The surface this binder covers is mostly helical and strongly charged. Lysines and arginines dominate it, a few acidic residues sit among them, and a small apolar patch with a tyrosine nearby offers a greasy foothold. It belongs to a bacterial YdeI/OmpD-associated family protein. The binder is a nanobody, which reaches the surface with its three CDR loops and some framework. Structures and outcomes alike are computed, not measured, so every effect on binding is a prediction drawn from models. Residues are numbered straight along each chain, not by an antibody scheme.

Target sequence: MQAAKRLSKVPRYIQDALKKRPAARRQFESLAPSHRRRYVMWIDSTKRQETKVPRLEQALRLLTAGKQLGLK

Starting nanobody, the first baseline: QVQLVESGGGLVQAGGSLRLSCGASGTTLSGYITGWYRQASGKQRELVASIISEEYRIYADSVKGRFTISRDNAKNTVYLQMNSLKPEDTAVYYCKAVDLSSVVLRAYWGQGTQVTVSS

Predicted starting complex, target first:
């Protein structure tokens, strides 16, 4: 099973949140690799550290709602 | 019913310290993303610090090295230790908790506590 490998390239704070929210984790793991990468980049490549938390929260909401960050 | 109540705000001289507390009732915060936000007069509310997991914390660049967020799960309380305070830290400070286990990713806010740093 490749689930652990899919998460190993994701920053730890994002991994930790996904582990605590199984519905979002399942949706994230079902995404194609390029879509997973776009989610991670949108969260983690912000200029300010303080923006990462609201983006993480929004990503979790989109994943649980079955929506994509502009990819669906 | 979830409630967050902040305390510990007040007037302090520049260079001083304060410790803010956010007590939670109606839930257990260990499964939440918890954090402190602040809003200065005329500005947007901004993240100050967050505990995303037991081992991962994020700080705004402007407070890094001066502020420390912590959580005491036994007391169901999140703290913000603020050292080396500056007038620019003057704001209303809000506690926020996001329930990772809720169906809709419910977020809760406290009512805020004023911190005023004088020179």
């Amino acid at each position: 099973m490749q689930a652990a490998k899919r998460l190993s390239k994701v920053p730890r704070y994002i991994q930790d949140a996904l582990k605590k929210r199984p519905a979002a984790r399942r949706q994230f793991e079902s995404l194609a690799p390029s879509h997973r990468r776009r989610y991670v980049m949108w969260i983690d490549s912000t200029k300010r550290q303080e923006t990462k938390v609201p983006r993480l929260e929004q990503a979790l909401r989109l994943l649980t709602a079955g929506k994509q960050l502009g990819l669906k | 019913q979830v409630q967050l109540v902040e305390s510990g705000g007040g007037l302090v001289q520049a260079g001083g310290s304060l410790r803010l507390s956010c007590g939670a009732s109606g839930t257990t915060l260990s499964g939440y993303i918890t954090g402190w936000y602040r809003q200065a007069s005329g500005k947007q509310r901004e993240l100050v610090a967050s505990i995303i997991s037991e081992e991962y914390r994020i700080y705004a660049d402007s407070v890094k090295g001066r502020f420390t967020i912590s959580r005491d799960n036994a007391k169901n309380t999140v703290y913000l230790q603020m050292n080396s305070l500056k007038p620019e830290d003057t704001a209303v400070y809000y506690c926020k908790a996001v329930d990772l286990s809720s169906v809709v990713l419910r977020a809760y806010w406290g009512q805020g506590t004023q911190v005023t740093v004088s020179s």

Each mutant below is compared with the baseline of its moment, and replaces it only if predicted to bind better.

Q: Claim: the mutant with serine 50 to aspartate (CDR2), valine 98 to tyrosine and leucine 100 to asparagine (both CDR3) and the baseline bind the target about equally. True or false? In the baseline, Ser50 rests on target Val53, Val98 on target Glu57, and Leu100 on target Lys20, with a backbone hydrogen bond to target Arg21.

A: False; the mutant is predicted to bind far worse, and the baseline stands. The model finds no dependable placement for any of the three new residues. One plausible factor is that Asp50 sets a charge against apolar Val53, but the three mutations can't be separated.

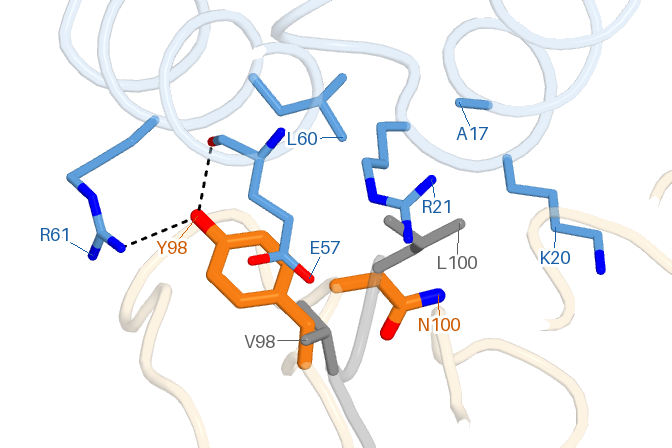
Leucine 100 to asparagine and valine 98 to tyrosine near target Lys20, Arg21 and Glu57, with the old side chains gray, the new ones orange and the target's residues blue. These views use one predicted model apiece and draw its polar contacts as dashes; the text goes by what most predictions agree on, which may be fewer bonds.

Q: What are tyrosine 56 to glycine (CDR2) and serine 102 to glycine (CDR3) likely to do to binding? Tyr56 lies against target Tyr13, while Ser102 makes a backbone hydrogen bond to target Arg21.

A: Likely enhance it, by prediction, and both glycines join the baseline. Gly56 has no lasting contact, and Leu105 loses its touch on target Glu57. Gly102 keeps its bond to Arg21, as a backbone bond needs no side chain. These contacts don't explain the gain.

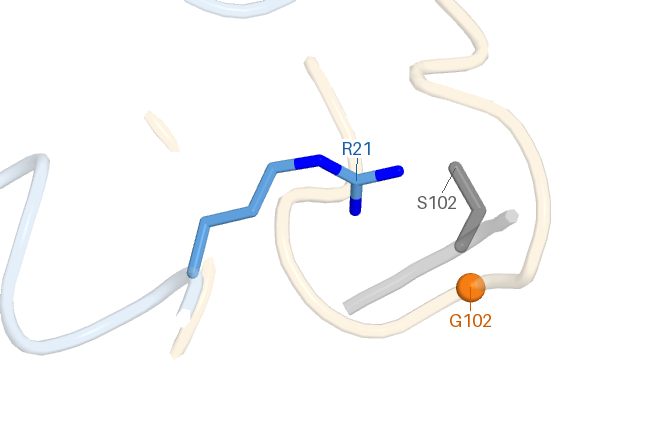
Serine 102 to glycine beside target Arg21.

Q: Do glycine 31 to phenylalanine (CDR1) and valine 104 to alanine (CDR3) impair binding of this nanobody to the target? Gly31 only grazes target Lys20, and Val104 only grazes target Arg21.

A: Yes, the model expects binding to be impaired, so neither mutation is kept. Phe31 finds no stable partner and Ala104 still just skims Arg21. Nearby, Ile52 trades target Val53 for target Ala17, and Ile58 lets go of target Lys52. Perhaps the bulky ring at 31 simply has nothing to rest on.

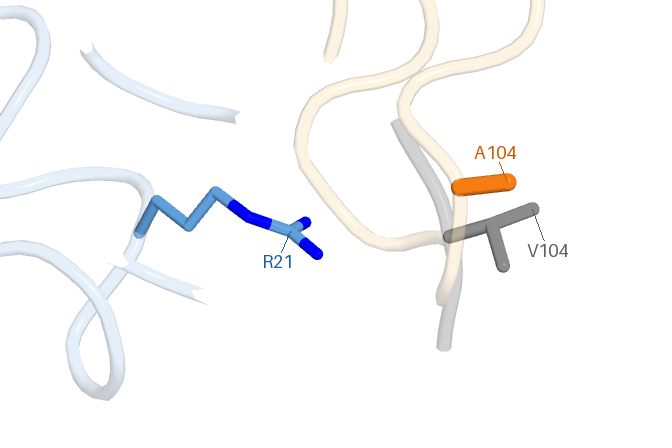
Valine 104 to alanine beside target Arg21.

Q: Claim: the mutant with isoleucine 33 to methionine (CDR1) and serine 50 to glutamine (CDR2) binds as well as the baseline. True or false? Ile33 makes light contact with target Val53, Leu56, Glu57 and Leu60; Ser50 sits on Val53.

A: False; it is predicted to bind worse, and the baseline is unchanged. Met33 now presses on Glu57 and Gln50 still meets Val53, yet Ile52 loses both Val53 and Leu56, and Ile58 loses target Lys52. The likely cost is this lost apolar contact, whichever mutation causes it.

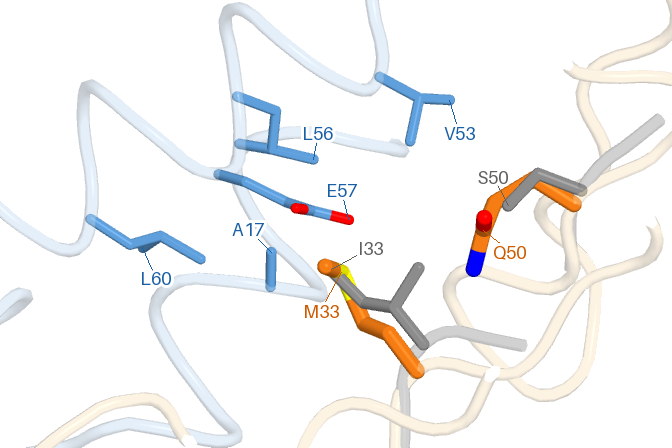
Isoleucine 33 to methionine and serine 50 to glutamine near target Val53, Leu56 and Glu57.

Q: What are glycine 31 to asparagine (CDR1) and leucine 105 to methionine (CDR3) likely to do? Gly31 grazes target Lys20. Leu105 covers target Arg21, Leu60 and Arg61, with a backbone hydrogen bond to Arg61.

A: Likely enhance binding, the model says, and both enter the baseline. The polar side chain of Asn31 hydrogen-bonds to the backbone of Lys20 and lies against that residue. Met105 keeps all its partners and adds target Glu57. The added contacts may well account for the gain, but how it divides is unknown.

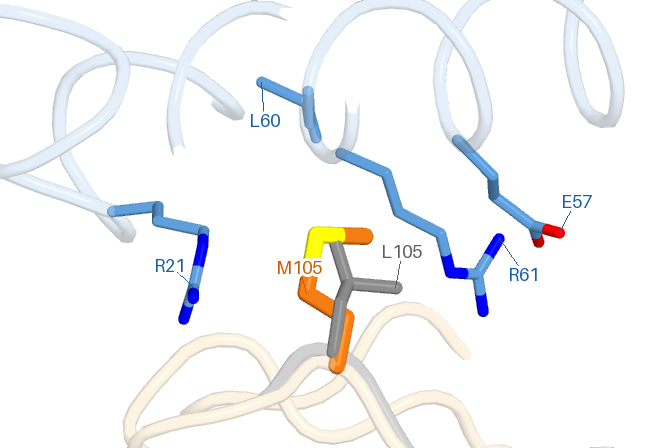
Leucine 105 to methionine near target Arg21, Glu57, Leu60 and Arg61.

Q: Do tyrosine 32 to histidine (CDR1) and leucine 100 to phenylalanine (CDR3) impair binding? Tyr32 has no steady partner; Leu100 covers target Lys20 and holds Arg21 through its backbone.

A: Yes, severely, by prediction, and the baseline stays. His32 still touches nothing steadily. Phe100 reaches Arg21 but gives up Lys20 and its backbone bond. Asn31 and Val103 also lose their hydrogen bonds, to Lys20 and Arg21. A larger ring at 100 probably fits poorly here.

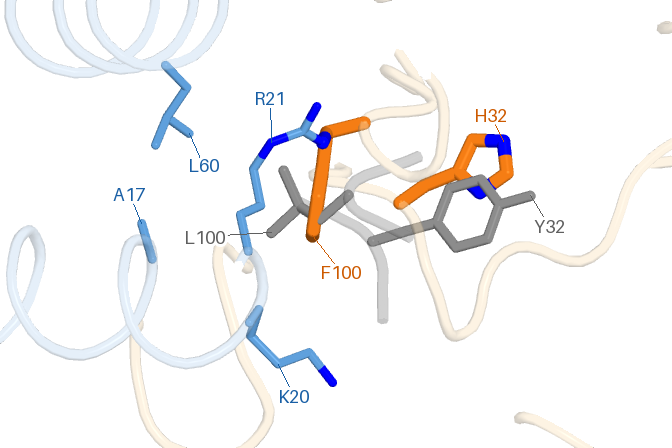
Leucine 100 to phenylalanine and tyrosine 32 to histidine near target Lys20 and Arg21.

Q: Claim: pairing leucine 100 to phenylalanine with glutamate 55 to aspartate (CDR2) leaves binding about equal to the baseline. True or false? Glu55 has no steady contact, and Leu100 has the same partners as before.

A: False; the mutant is predicted to bind far worse and is set aside. Asp55 just brushes target Asp16, another acid. Phe100 spreads over Arg21, Glu57 and Leu60, but its backbone bond disappears, as do those of Gly102 and Val103 to Arg21. More surface for the ring seemingly doesn't repay the lost bonds.

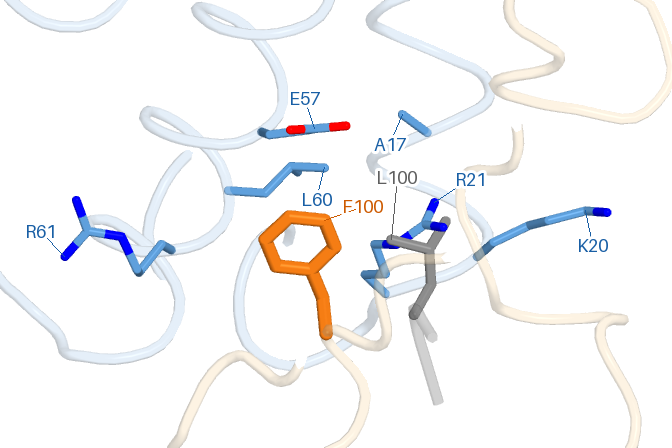
Leucine 100 to phenylalanine near target Lys20, Arg21, Glu57 and Leu60.

Q: What are tyrosine 59 to serine (CDR2) and lysine 96 to tyrosine (CDR3) likely to do to binding? Tyr59 skims target Gln49; Lys96 forms a salt bridge with target Glu57.

A: Likely nothing: the prediction is about level, so the baseline isn't replaced. Ser59 skims Gln49 just as before. Tyr96 swaps the salt bridge for a hydrogen bond to Glu57 and lies against it, which may be a fair exchange.

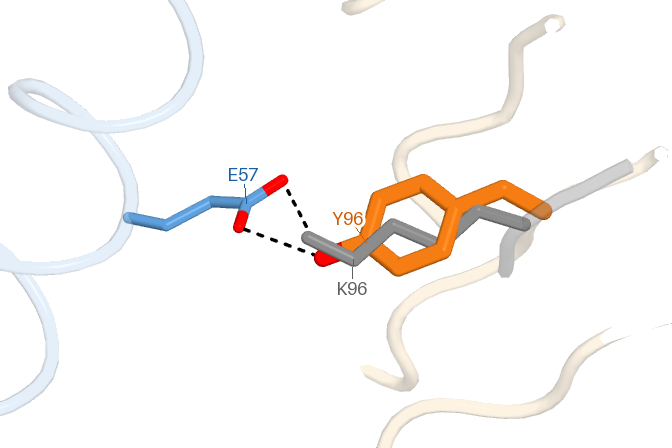
Lysine 96 to tyrosine beside target Glu57.

Q: Do valine 98 to glutamine, aspartate 99 to glutamate and leucine 100 to phenylalanine, all in CDR3, impair binding? Val98 lightly touches target Glu57 and Arg61, Asp99 lightly touches Arg21, and Leu100 holds Lys20 and Arg21.

A: Yes, binding is expected to be badly impaired, and the baseline holds. Gln98 settles on Glu57, Glu99 has no steady contact, and Phe100 covers four target residues but not Lys20. The backbone bonds to Arg21 from 100, 102 and 103 are all gone, a likely part of the cost.

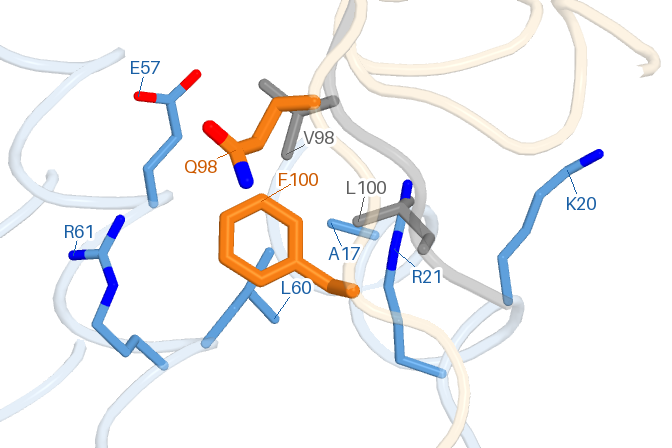
Leucine 100 to phenylalanine and valine 98 to glutamine near target Lys20, Arg21, Glu57 and Arg61.

Q: Claim: the mutant with isoleucine 52 to arginine and serine 53 to asparagine, both in CDR2, matches the baseline. True or false? Ile52 nestles among target Tyr13, Ala17, Val53 and Leu56; Ser53 hydrogen-bonds to target Asp16.

A: False; it is predicted to bind far worse, and neither mutation is adopted. The model can't place either residue reliably. Arg52 probably suffers from bringing a charge to a largely apolar spot; the share due to Asn53 is unclear.

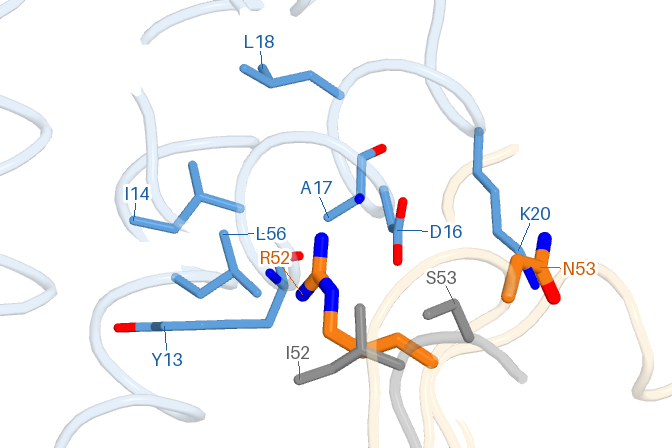
Isoleucine 52 to arginine and serine 53 to asparagine near target Tyr13, Asp16, Ala17 and Leu56, with the variant laid onto the earlier design's pose.

Q: What are lysine 96 to threonine and leucine 100 to lysine (both CDR3) likely to do? Lys96 pairs with target Glu57, and Leu100 lies on Lys20 with its backbone bonded to Arg21.

A: Likely diminish binding greatly, according to the model, so the baseline remains. The nanobody docks differently: Thr96 has no steady contact, and Lys100 makes only a backbone bond to target Arg61. Losing one positive charge beside Glu57 and adding another near Lys20 and Arg21 both look unfavorable.

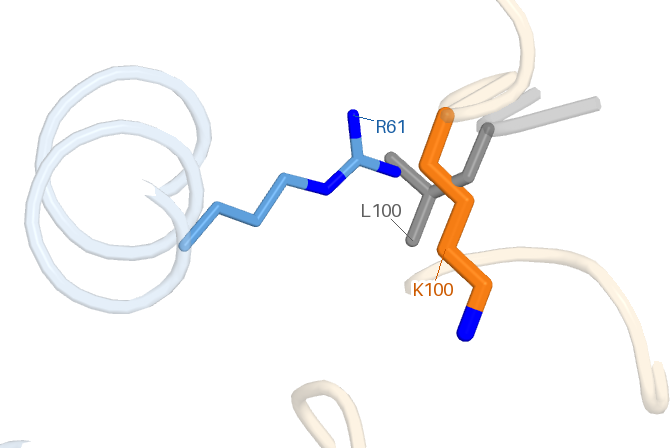
Leucine 100 to lysine near target Arg61, with the old binder laid onto the new pose.

Q: Do tyrosine 32 to tryptophan (CDR1), valine 104 to tryptophan and methionine 105 to tyrosine (both CDR3) impair binding? Tyr32 has no steady contact, Val104 grazes target Arg21, and Met105 spans Arg21, Glu57, Leu60 and Arg61.

A: Yes, by a wide predicted margin, and the baseline carries on. Trp32 merely grazes Arg21 and Trp104 holds nothing. Tyr105 gains a hydrogen bond to Glu57 but keeps only Arg61 from its old packing. Ser30 and Asn31 lose their bonds to Lys20. Three bulky rings may be too much to accommodate.

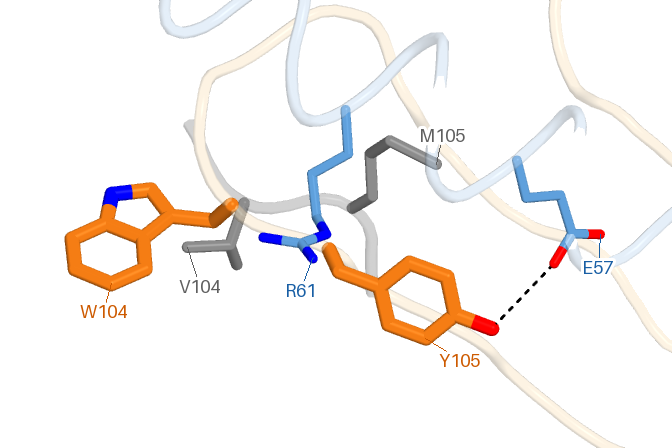
Methionine 105 to tyrosine and valine 104 to tryptophan near target Glu57 and Arg61, with the old binder laid onto the new pose.

Q: Claim: glycine 56 to arginine (CDR2) with leucine 100 to aspartate (CDR3) binds about as well as the baseline. True or false? Gly56 brushes target Asp16; Leu100 keeps its hold on Lys20 and Arg21.

A: False; far weaker binding is predicted, and the baseline survives. Arg56 gains target Tyr13 and Gln49 but sits near the like-charged Lys52. Asp100 only skims Lys20 and Arg21, despite its opposite charge. Losing the apolar side chain at 100 is a likely cause, though not an isolated one.

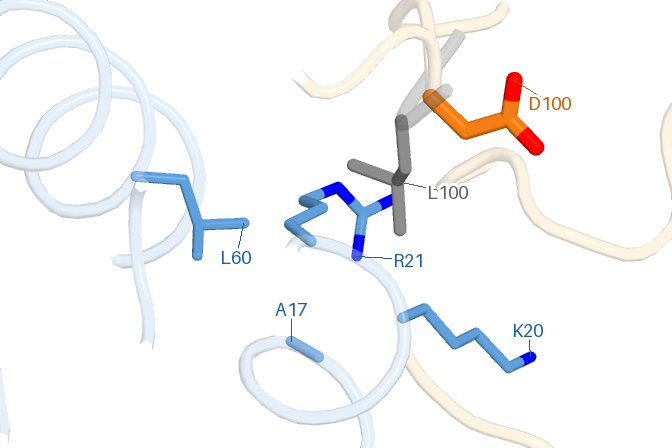
Leucine 100 to aspartate near target Lys20 and Arg21.

Q: What are serine 30 to aspartate, isoleucine 33 to leucine (both CDR1) and tyrosine 59 to asparagine (CDR2) likely to do? Ser30 has a backbone bond to target Lys20, Ile33 lightly touches the Val53 to Leu60 stretch, and Tyr59 skims Gln49.

A: Likely enhance binding, in the model's view, and all three join the baseline. Asp30 keeps the backbone bond, Leu33 rests on Glu57, and Asn59 still skims Gln49. Ile52 gains Asp16 and Lys20 but loses Leu56; Glu55 meets target Arg12; Asn31 drops its bond to Lys20. An acid near Lys20 suits the charge there, but no single mutation can claim the gain.

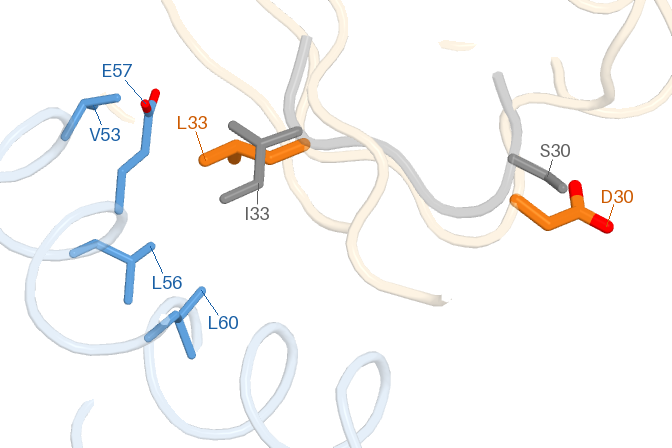
Isoleucine 33 to leucine and serine 30 to aspartate near target Val53, Leu56, Glu57 and Leu60.

Q: Do lysine 96 to threonine, aspartate 99 to tyrosine and methionine 105 to isoleucine, all in CDR3, impair binding? Lys96 has its salt bridge to target Glu57, Asp99 grazes Arg21, and Met105 covers Arg21, Glu57, Leu60 and Arg61.

A: Yes, a heavy loss is predicted, and the baseline stays put. None of the new residues gets a trustworthy position. Thr96 can't replace the charge that faced Glu57, which may contribute.

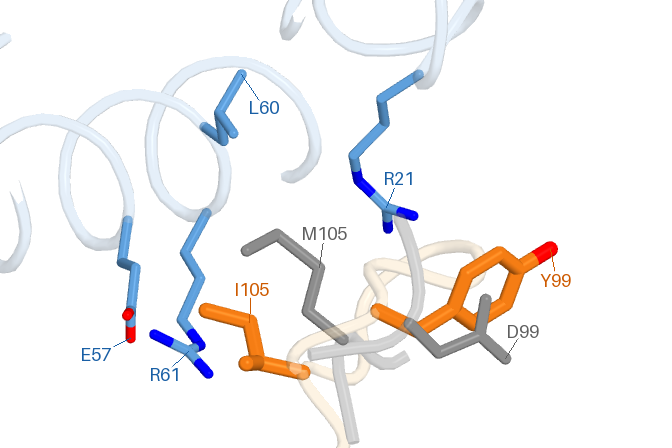
Methionine 105 to isoleucine and aspartate 99 to tyrosine near target Arg21, Glu57, Leu60 and Arg61, with the variant laid onto the earlier design's pose.

Q: Claim: isoleucine 52 to lysine, glycine 56 to isoleucine (both CDR2) and leucine 100 to tyrosine (CDR3) leave binding unchanged. True or false? Ile52 touches target Tyr13, Asp16, Ala17 and Lys20; Gly56 grazes Arg12 and Tyr13; Leu100 covers Ala17 and Lys20 and bonds to Arg21 through its backbone.

A: False; the mutant is predicted to bind far worse, and the baseline is retained. No placement can be relied on. Lys52 would bring a positive charge close to Lys20, a probable penalty, but the other two mutations may matter as much.

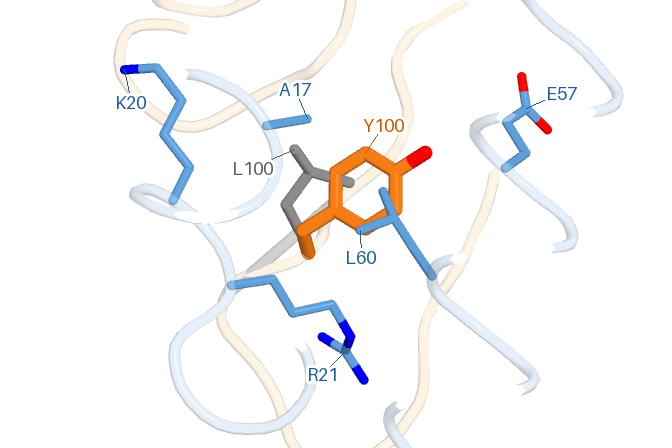
Leucine 100 to tyrosine near target Ala17, Lys20, Arg21 and Glu57, with the variant laid onto the earlier design's pose.

Q: What are aspartate 30 to glutamate (CDR1) and serine 50 to lysine (CDR2) likely to do? Asp30 bonds to target Lys20 through its backbone, and Ser50 sits on Val53.

A: Likely diminish binding sharply, as modelled, so both are rejected. Neither residue is placed with any certainty. Glu30 keeps the charge of Asp30, so the likelier suspect is Lys50, long and charged where a small residue met Val53.

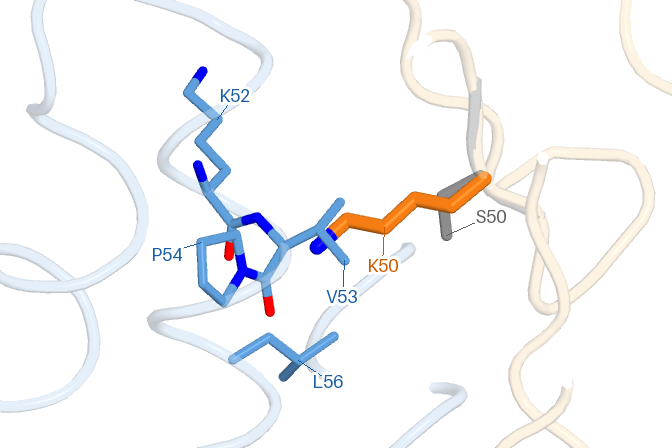
Serine 50 to lysine near target Lys52, Val53 and Leu56, with the variant laid onto the earlier design's pose.

Q: Do serine 53 to glycine, glycine 56 to alanine (both CDR2) and lysine 96 to phenylalanine (CDR3) impair binding? Ser53 hydrogen-bonds to target Asp16, Gly56 grazes Arg12 and Tyr13, and Lys96 holds Glu57.

A: Yes, very strongly by prediction, and the baseline is not displaced. The model settles on no clear arrangement. Gly53 has no side chain to offer Asp16, and Phe96 can't pair with the charge on Glu57; either could contribute.

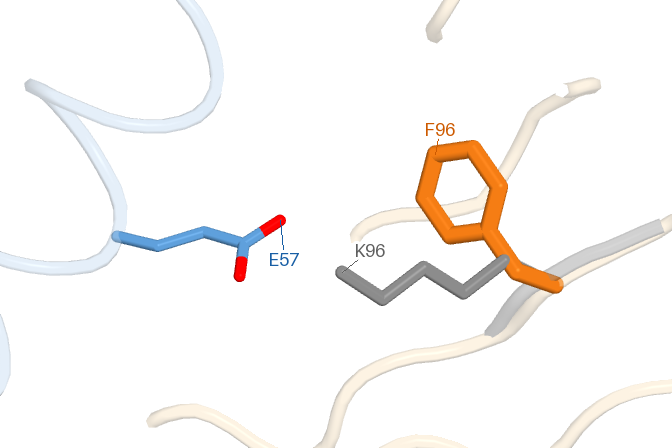
Lysine 96 to phenylalanine beside target Glu57, with the variant laid onto the earlier design's pose.

The best design overall is therefore the baseline set by the Asp30, Leu33 and Asn59 mutant, which also carries Asn31, Gly56, Gly102 and Met105. It is predicted to bind far better than the starting nanobody.

Final sequence: QVQLVESGGGLVQAGGSLRLSCGASGTTLDNYLTGWYRQASGKQRELVASIISEEGRINADSVKGRFTISRDNAKNTVYLQMNSLKPEDTAVYYCKAVDLSGVVMRAYWGQGTQVTVSS

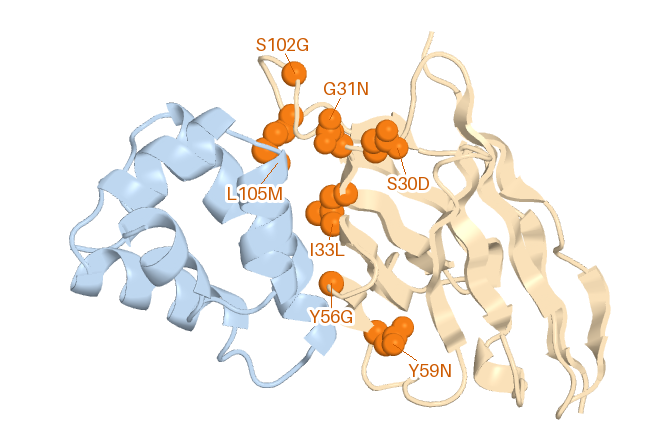
The whole final complex, with the target pale blue, the binder pale orange and the side chains that differ from the start shown as orange spheres.

Q: What does this target want from a binder?

A: The predictions favor leucine at 100, lying on target Ala17 and Lys20 while the backbones of 100, 102 and 103 bond to Arg21. Asparagine, aspartate, lysine, phenylalanine and tyrosine there all appear in much weaker mutants, though always with companions. Position 52 favors an apolar side chain; arginine and lysine both come with heavy losses. Position 50, against Val53, favors small serine over aspartate, glutamine or lysine.

Facing Glu57, position 96 favors a partner for the acid: lysine serves, and tyrosine looks equivalent in an earlier baseline, while mutants with threonine or phenylalanine do badly. Position 105 favors long, flexible methionine across Arg21 to Arg61, with tyrosine and isoleucine both in failing sets. Serine 53 is worth keeping for Asp16.

Some lessons are looser. Aspartate 30, asparagine 31, leucine 33 and glycine 56 arrive in improved mutants, but always in company, so their separate worth is unknown. What to avoid is clearer: charge at 50 or 52, aromatic rings at 100, and any change that costs the backbone bonds to Arg21.